# Side-chain replacements in a minibinder against a thioredoxin-like protein

The starting design was a helical minibinder of 92 residues that laid its first and fourth helices against a thioredoxin-like fold domain-containing protein from Planctomycetota.

Target: MEVQIFGRQNCGKCSSIKHKVEHLIQKLGLGTAATMAFFDMDTADGMAEGAFYDVHEIPTTIIKENGRDLVRWDGEVPDVLELSRYFAAERQAGPARVENAC

Starting design: SEEEEEEEEEEEIKKILKEAAKALMKILLKALKEGKIDDEEEYVEEAKEYSEEVAEIVKKIFKELKKSKKELTKERIKEMVKEAVKELMKKR

Structure prediction before any mutation:
């Protein structure tokens, strides 16, 4: 699972979404199953990537699974509960469940 | 003040670069979708509506594509747009 964040360095909303995503990855133990990429729209790399994904507002967050876009938020920061739905699904796919009594 | 003037100039340059990146990406993705690499004149004219500088970049890109014989792909387009924006940053 990859989380792409398009933003700027001195952007409060951009910091908010970065913190929320980092927190969820850490809290749910997804350090090997989920990655976060930040694209600075003030750099050539960020401008090109943002143009490719048709980014018009910041922050823009795209969650991808197996190269496919699952969800996208343009110009807004989703709340932690909404974000956690996508990370909770990834956790269920990764962690082994406790078996029934032996 | 001199600091305020520099900051305002930098933001204007960034805005111009963002619009140039959008124009280049739009034109090159359109060329990929249509497969009309040999008919570059249409894309160059579209770029001129944005600026002569973007049009020159489009001309250079198509010249390079014809010379390299490499297939146009989404990843290659991203790379070419990144390099074009870097060159524009140097010219400011």
């Amino acid at each position: 699972m990859e989380v792409q964040i398009f933003g700027r360095q001195n952007c409060g909303k951009c910091s908010s979404i970065k913190h929320k995503v980092e927190h969820l990855i850490q809290k749910l133990g997804l350090g090997t199953a989920a990655t976060m990429a930040f694209f600075d729209m003030d750099t050539a790399d960020g401008m090109a990537e943002g143009a490719f994904y048709d980014v018009h507002e910041i922050p823009t967050t795209i969650i991808k699974e197996n190269g496919r876009d699952l969800v996208r938020w343009d110009g807004e920061v989703p709340d932690v509960l909404e974000l956690s739905r996508y990370f909770a699904a990834e956790r269920q796919a990764g962690p082994a469940r406790v078996e029934n009594a032996c | 003040s001199e600091e305020e003037e520099e900051e305002e100039e930098e933001e204007e340059i960034k805005k111009i670069l963002k619009e140039a990146a959008k124009a280049l990406m739009k034109i090159l993705l359109k060329a990929l979708k249509e497969g009309k690499i040999d008919d570059e004149e249409e894309y160059v004219e579209e770029a001129k509506e944005y600026s002569e500088e973007v049009a020159e970049i489009v001309k250079k890109i198509f010249k390079e594509l014809k010379k390299s014989k490499k297939e146009l792909t989404k990843e290659r387009i991203k790379e070419m747009v990144k390099e074009a924006v870097k060159e524009l940053m140097k010219k400011r």

The two helices covered a target helix bearing Ala44, Met47, Ala48, Ala51 and Phe52. Around this nonpolar patch, the binder formed salt bridges with target Arg8, Asp42 and Glu49. All structures and binding outcomes here were computed, and none was checked by experiment.

## Trial 1: Glu11 to Asn, Lys22 to Arg, Val85 to Asp

In helix 1, Glu11 paired with target Arg8, while Lys22 grazed target Ala51, Val55 and His56. Val85, in helix 4, rested on target Ala44.

The variant was far less likely to bind, by the model, and could not be placed reliably. Burying a charge against Ala44 may have been costly, though the replacements were not separated.

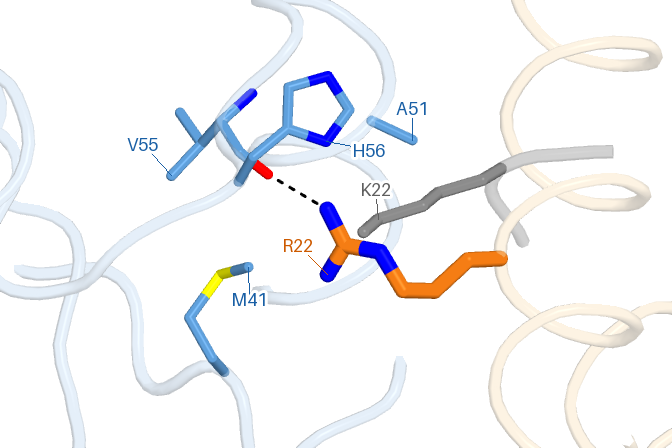
Lys22 to Arg (old side chain gray, new orange) near target Met41, Ala51, Val55 and His56 (blue). Only one of the repeated predictions is pictured each time, with dashes for its possible hydrogen bonds; a bond that most other predictions lack is treated as absent in the text.

## Trial 2: Lys74 to Leu, Lys78 to Pro, Met89 to Lys

Along helix 4, Lys74 and Lys78 touched target Phe52, Lys78 also paired with target Glu49, and Met89 covered target Thr43, Ala44 and Met47.

The modelled interaction became much weaker, with no dependable arrangement. Proline could have distorted the helix, and Lys89 brought charge to a largely nonpolar contact.

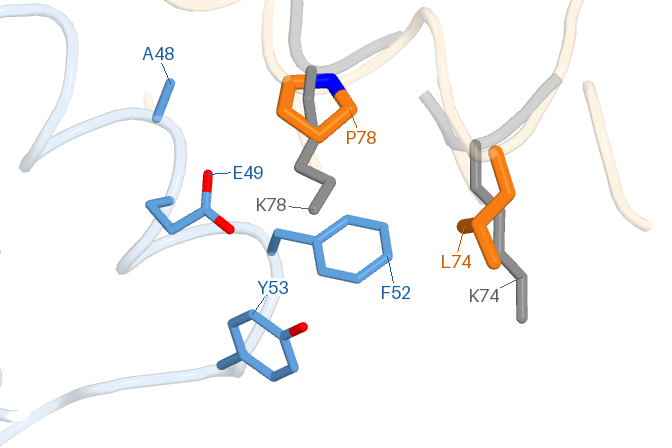
Lys78 to Pro and Lys74 to Leu, overlaid on the earlier pose near target Glu49 and Phe52.

## Trial 3: Lys18 to Leu, Ala21 to Lys, Lys82 to Gln

Lys18 lay against target Met41 and Met47 and paired with Asp42. Binder Ala21 touched target Met47, and Lys82 touched target Asp45.

These replacements were predicted to impair binding severely, and the complex became uncertain. A lost salt bridge or crowding at position 21 could explain this.

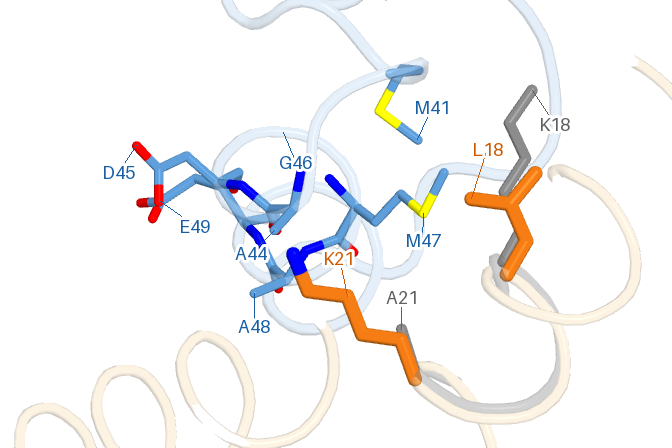
Lys18 to Leu and Ala21 to Lys, overlaid on the earlier pose near target Met41 and Met47.

## Trial 4: Lys18 to Arg, Lys22 to Leu, Ala55 to Gly

Lys18 bridged to target Asp42, Lys22 scarcely reached the target, and the binder's Ala55, in helix 3, made no lasting contact.

This was a better predicted binder and became the current lead. Arg18 kept the lysine's contacts, hydrogen-bonded to the backbone of target Met41 and reached target Ile58. Leu22 settled against target Ala51, Asp54 and His56. Both the broader guanidinium group and the added packing plausibly helped.

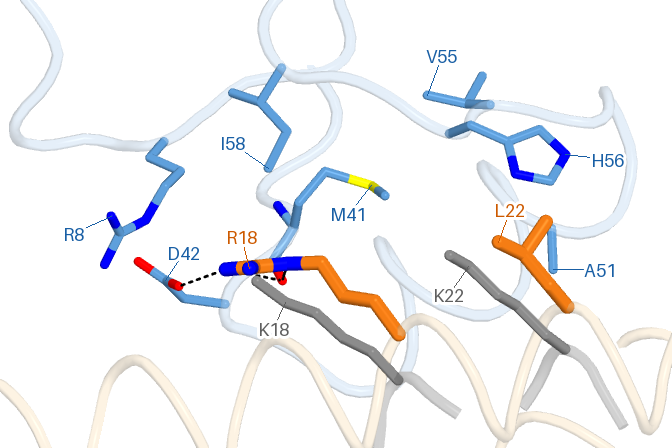
Lys18 to Arg and Lys22 to Leu near target Met41, Asp42, Ala51, His56 and Ile58.

## Trial 5: Lys14 to Leu, Ala21 to Arg, Met25 to Phe

In helix 1, Lys14 paired with target Asp42 and, like Ala21, touched target Met47. Met25 lay across target Ala51 and Phe52.

The model made binding far less likely and gave no trustworthy placement. Bulkier side chains at 21 and 25 may have held the helix off the target.

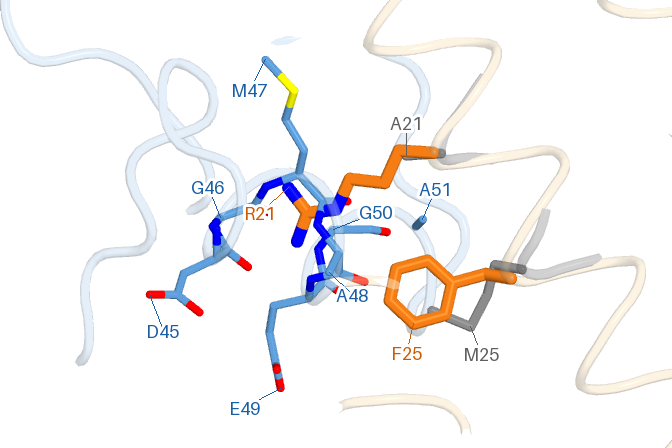
Met25 to Phe and Ala21 to Arg, overlaid on the earlier pose near target Met47 and Ala51.

## Trial 6: Glu11 to Gln, Ala21 to Gln

Glu11 supplied the salt bridge to target Arg8, and Ala21 sat against target Met47.

The result was a much poorer predicted binder with no clear docking position. Glutamine removed the charge at 11 and probably needed more room than position 21 offered.

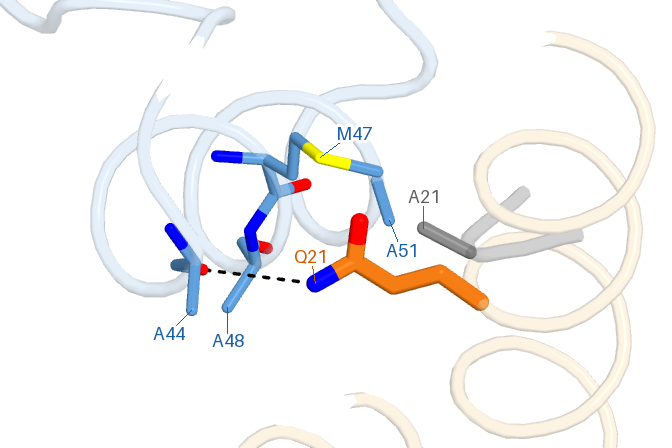
Ala21 to Gln near target Ala44, Met47, Ala48 and Ala51.

## Trial 7: Leu22 to Asn, Lys74 to Ala

Leu22 contacted target Ala51, Asp54 and His56, while Lys74 leaned on target Phe52.

The modelled interaction weakened. Ala74 still reached Phe52, but Asn22 only brushed the target, and Arg18 lost target Ile58. This suggested that leucine's packing was the main loss.

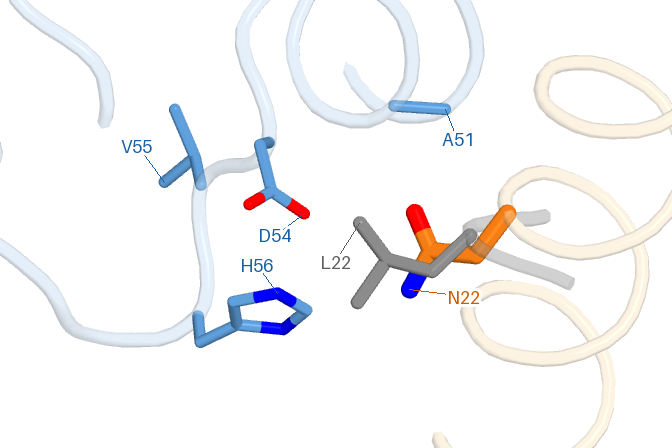
Leu22 to Asn near target Ala51, Asp54 and His56.

## Trial 8: Glu7 to Leu, Glu12 to Arg, Lys14 to Leu

Neither of these helix 1 glutamates had a steady target contact. Lys14 paired with target Asp42 and touched Met47.

Together the replacements were predicted to improve binding, and all were carried forward. Leu14 touched Asp42 without a salt bridge, while Leu7 and Arg12 stayed off the interface. The contacts did not explain the gain.

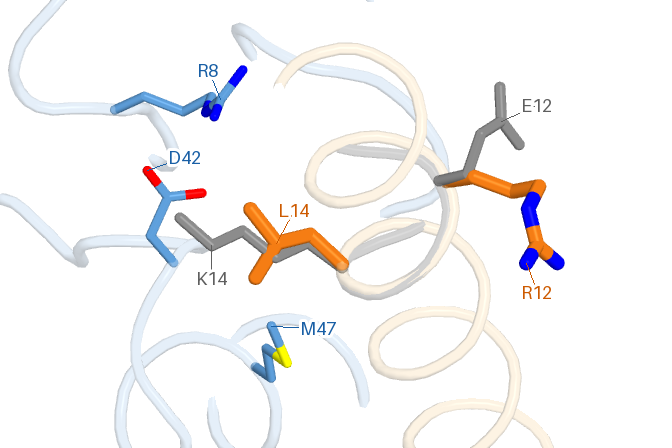
Lys14 to Leu and Glu12 to Arg, with target Arg8, Asp42 and Met47.

## Trial 9: Leu22 to Ser, Lys86 to Glu

Leu22 lay against target Ala51, Asp54 and His56, and Lys86, in helix 4, against target Ala44.

By the model, binding became less likely. Glu86 kept its contact, but Ser22 hardly met the target, and Arg18 again lost target Ile58. Like asparagine, serine seemed unable to supply leucine's nonpolar surface.

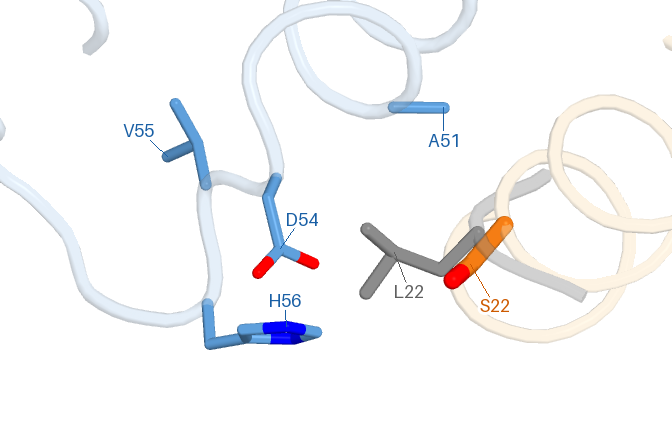
Leu22 to Ser near target Ala51, Asp54 and His56.

## Trial 10: Glu11 to Asn, Leu22 to Phe, Lys82 to Val

In the current lead, Glu11 and Lys82 paired with target Arg8 and Asp45, respectively, and Leu22 sat beside target His56.

The variant was a poorer predicted binder. Both salt bridges disappeared, although Asn11 hydrogen-bonded to Arg8. Phe22 additionally reached target Val55, and Leu14 and Met25 gained packing, but Arg18 lost target Ile58. The extra packing apparently could not offset these losses.

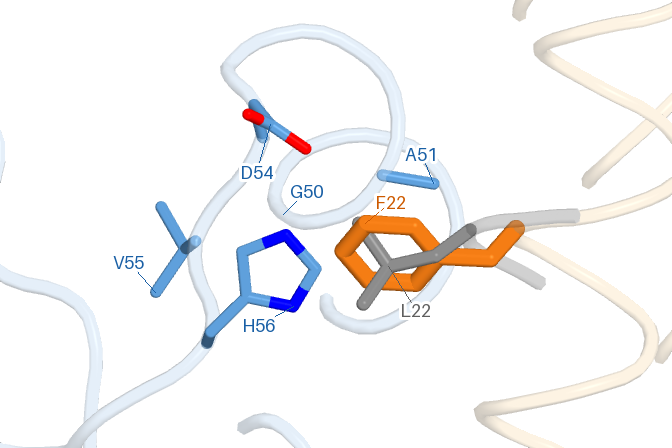
Leu22 to Phe near target Ala51, Asp54, Val55 and His56.

## Trial 11: Glu42 to Lys, Leu65 to Ile, Glu71 to Pro

These binder residues lay off the interface, in helix 2, helix 3 and a loop, respectively.

Predicted binding was essentially unchanged, and the current lead stayed. The new side chains also made no steady target contact, which likely explained the tolerance.

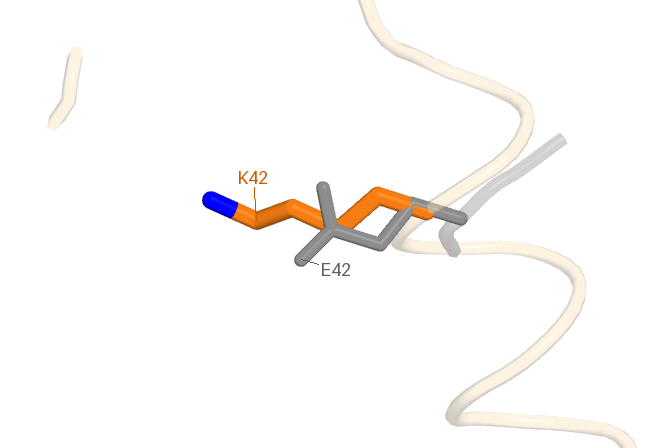
Binder Glu42 to Lys, with no target residue close enough to draw.

## Trial 12: Ser68 to Thr, Lys74 to Asp, Met80 to Leu

Lys74 touched target Phe52, whereas Ser68 in helix 3 and Met80 in helix 4 had no regular target partner.

The modelled interaction stayed about as strong, and the replacements were not kept. Asp74 still touched Phe52, suggesting that this contact did not require lysine.

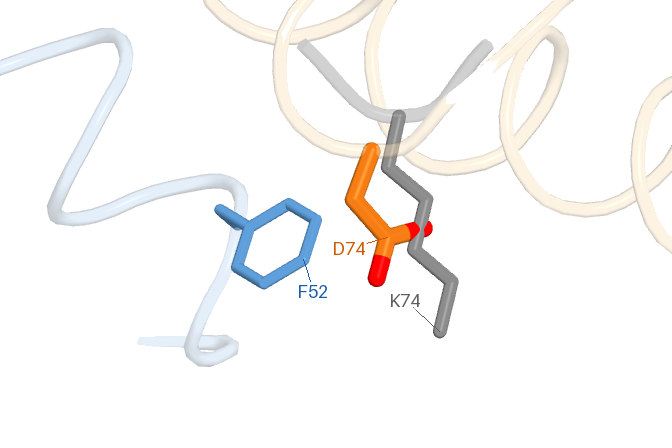
Lys74 to Asp beside target Phe52.

## Trial 13: Leu22 to Lys, Lys82 to Asp, Met89 to Val

Leu22 adjoined target His56, Lys82 paired with target Asp45, and Met89 covered target Thr43, Ala44 and Met47.

This combination was predicted to impair binding greatly, and no reliable complex emerged. Asp82 may have repelled Asp45, while the other replacements probably sacrificed packing.

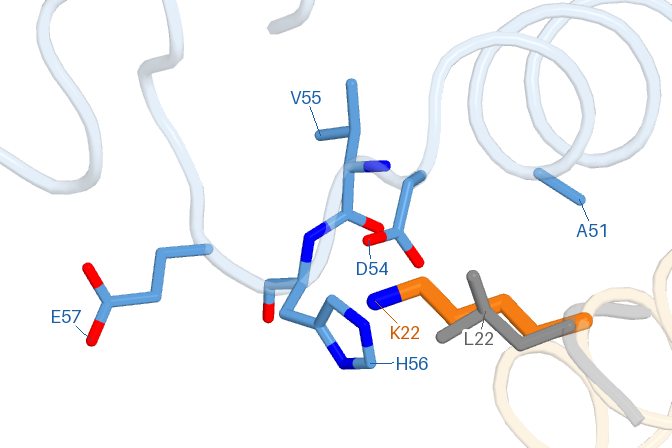
Leu22 to Lys, overlaid on the earlier pose near target Ala51, Asp54 and His56.

## Trial 14: Glu11 to Asp, Ala21 to Glu, Met25 to Gln

Glu11 paired with target Arg8, while Ala21 and Met25 between them covered target Met47, Ala51 and Phe52.

A far poorer predicted binder resulted, its position unresolved. Polar groups on the nonpolar patch were a plausible cause, as was added bulk at 21.

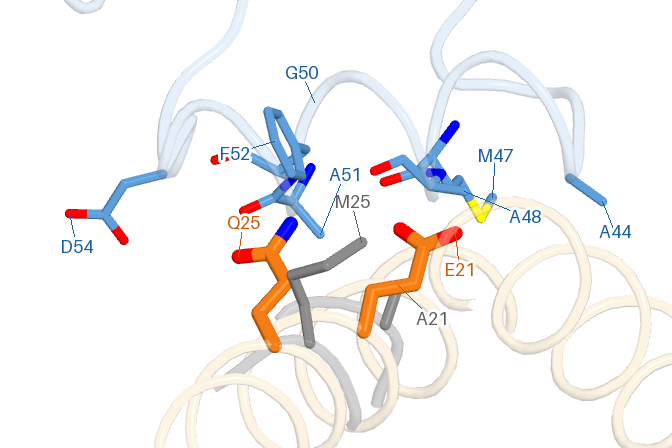
Met25 to Gln and Ala21 to Glu, overlaid on the earlier pose near target Met47, Ala51 and Phe52.

## Trial 15: Lys74 to Asp, Arg92 to Gln

Lys74 rested on target Phe52, and Arg92, the binder's last residue, had no steady target contact.

The modelled interaction grew stronger, making this the current lead. Contacts at both positions were unchanged and offered no explanation. Because Asp74 had brought no gain alongside other replacements in trial 12, Gln92 or the pairing may have mattered.

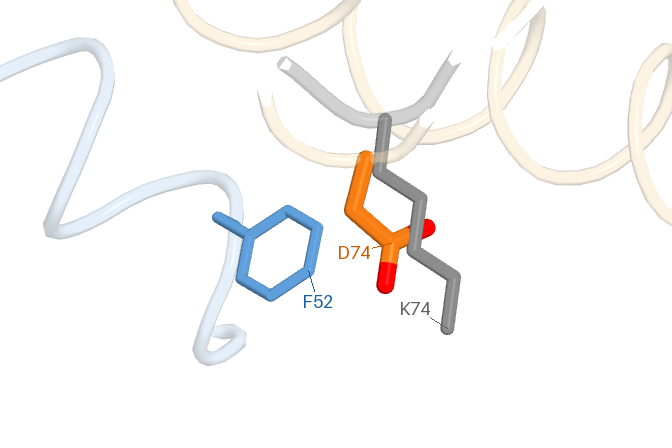
Lys74 to Asp next to target Phe52.

## Trial 16: Glu11 to Arg, Arg18 to Lys, Val81 to Met

Glu11 paired with target Arg8, Arg18 engaged target Met41, Asp42, Met47 and Ile58, and Val81, in helix 4, met target Ala48.

The variant was much less likely to bind, by the model. Arg11 put positive charge beside Arg8, and Lys18 lacked the backbone hydrogen bond and the Ile58 contact. Met81 still touched Ala48. Binder Ile77 and Lys78 gained contacts with target Phe52 and Tyr53, respectively, while binder Ala21 and Leu29 lost theirs, suggesting a tilt away from helix 1.

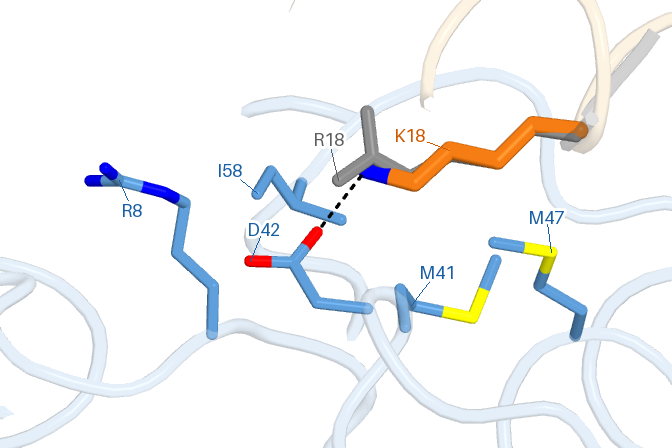
Arg18 to Lys near target Arg8, Met41, Asp42, Met47 and Ile58.

## Trial 17: Ala21 to Met, Leu22 to Val, Met25 to Ser

These helix 1 neighbours spanned target Met47, Ala51, Phe52, Asp54 and His56.

The modelled interaction weakened sharply, leaving no credible placement. Enlarging position 21 while shortening the other two probably spoiled the fit.

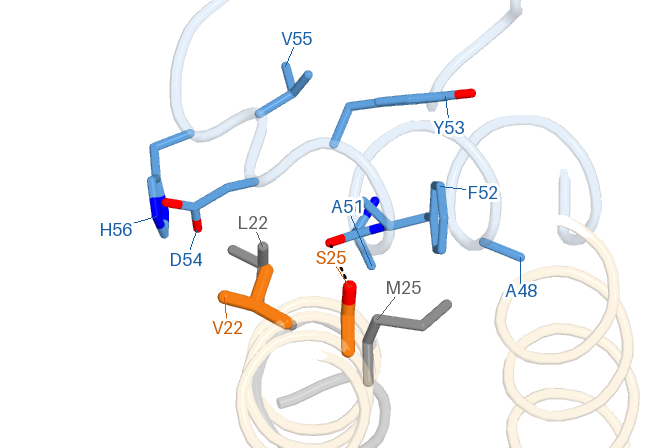
Leu22 to Val and Met25 to Ser near target Ala51, Phe52 and His56.

## Trial 18: Met25 to Val, Asp74 to Ile

Both residues touched target Phe52, and Met25 also covered target Ala51.

The pair was predicted to impair binding, although those contacts persisted. Binder Val85 gained target Met47 and Lys86 bridged to target Asp45, but Leu29 lost target Phe52 and Lys82 lost target Ala44. The branched replacements may have shifted how the helices sat.

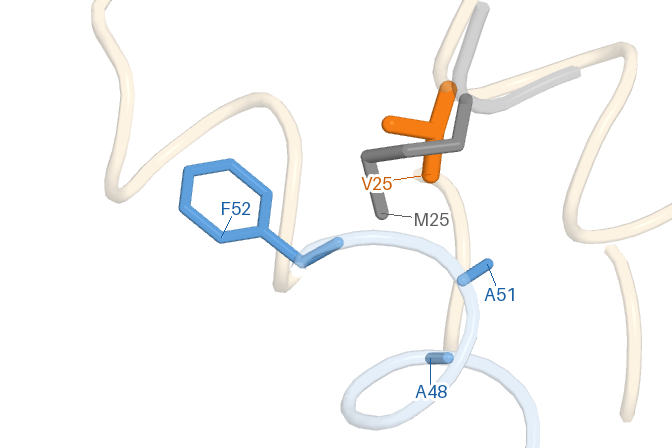
Met25 to Val near target Ala48, Ala51 and Phe52.

## The final design and what the target wants

The best design came from trial 15 and was a far better predicted binder than the start. It carried Arg18, Leu22 and Gly55 from trial 4, Leu7, Arg12 and Leu14 from trial 8, and finally Asp74 and Gln92.

Final design: SEEEEELEEEERILKILREAALALMKILLKALKEGKIDDEEEYVEEAKEYSEEVGEIVKKIFKELKKSKKELTDERIKEMVKEAVKELMKKQ

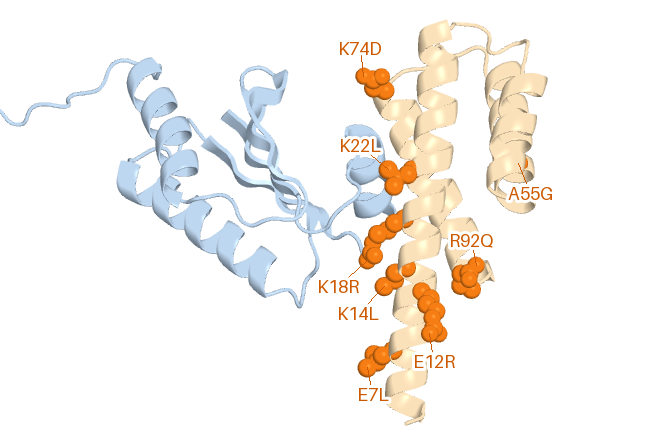
The final complex, with the target pale blue, the binder pale orange and the changed side chains as orange spheres.

The predictions favored a close nonpolar fit over the target helix, supplied by binder Leu17, Ala21, Met25, Leu29, Val81, Val85 and Met89. Position 21 appeared to need a small side chain: every variant that enlarged it fared far worse, although each carried other replacements too. Arginine was preferred at 18, where it reached the backbone of target Met41, and leucine at 22, beside target Ala51 and His56.

At the rim, the predictions favored keeping Glu11 opposite target Arg8, and positive residues at 18, 78 and 82 opposite target Asp42, Glu49 and Asp45. Position 74 kept its contact with varied side chains, and the salt bridge at 14 was dispensable. The combined replacements argued against polar groups on the central patch, new like-charge pairs at the rim and proline within helix 4.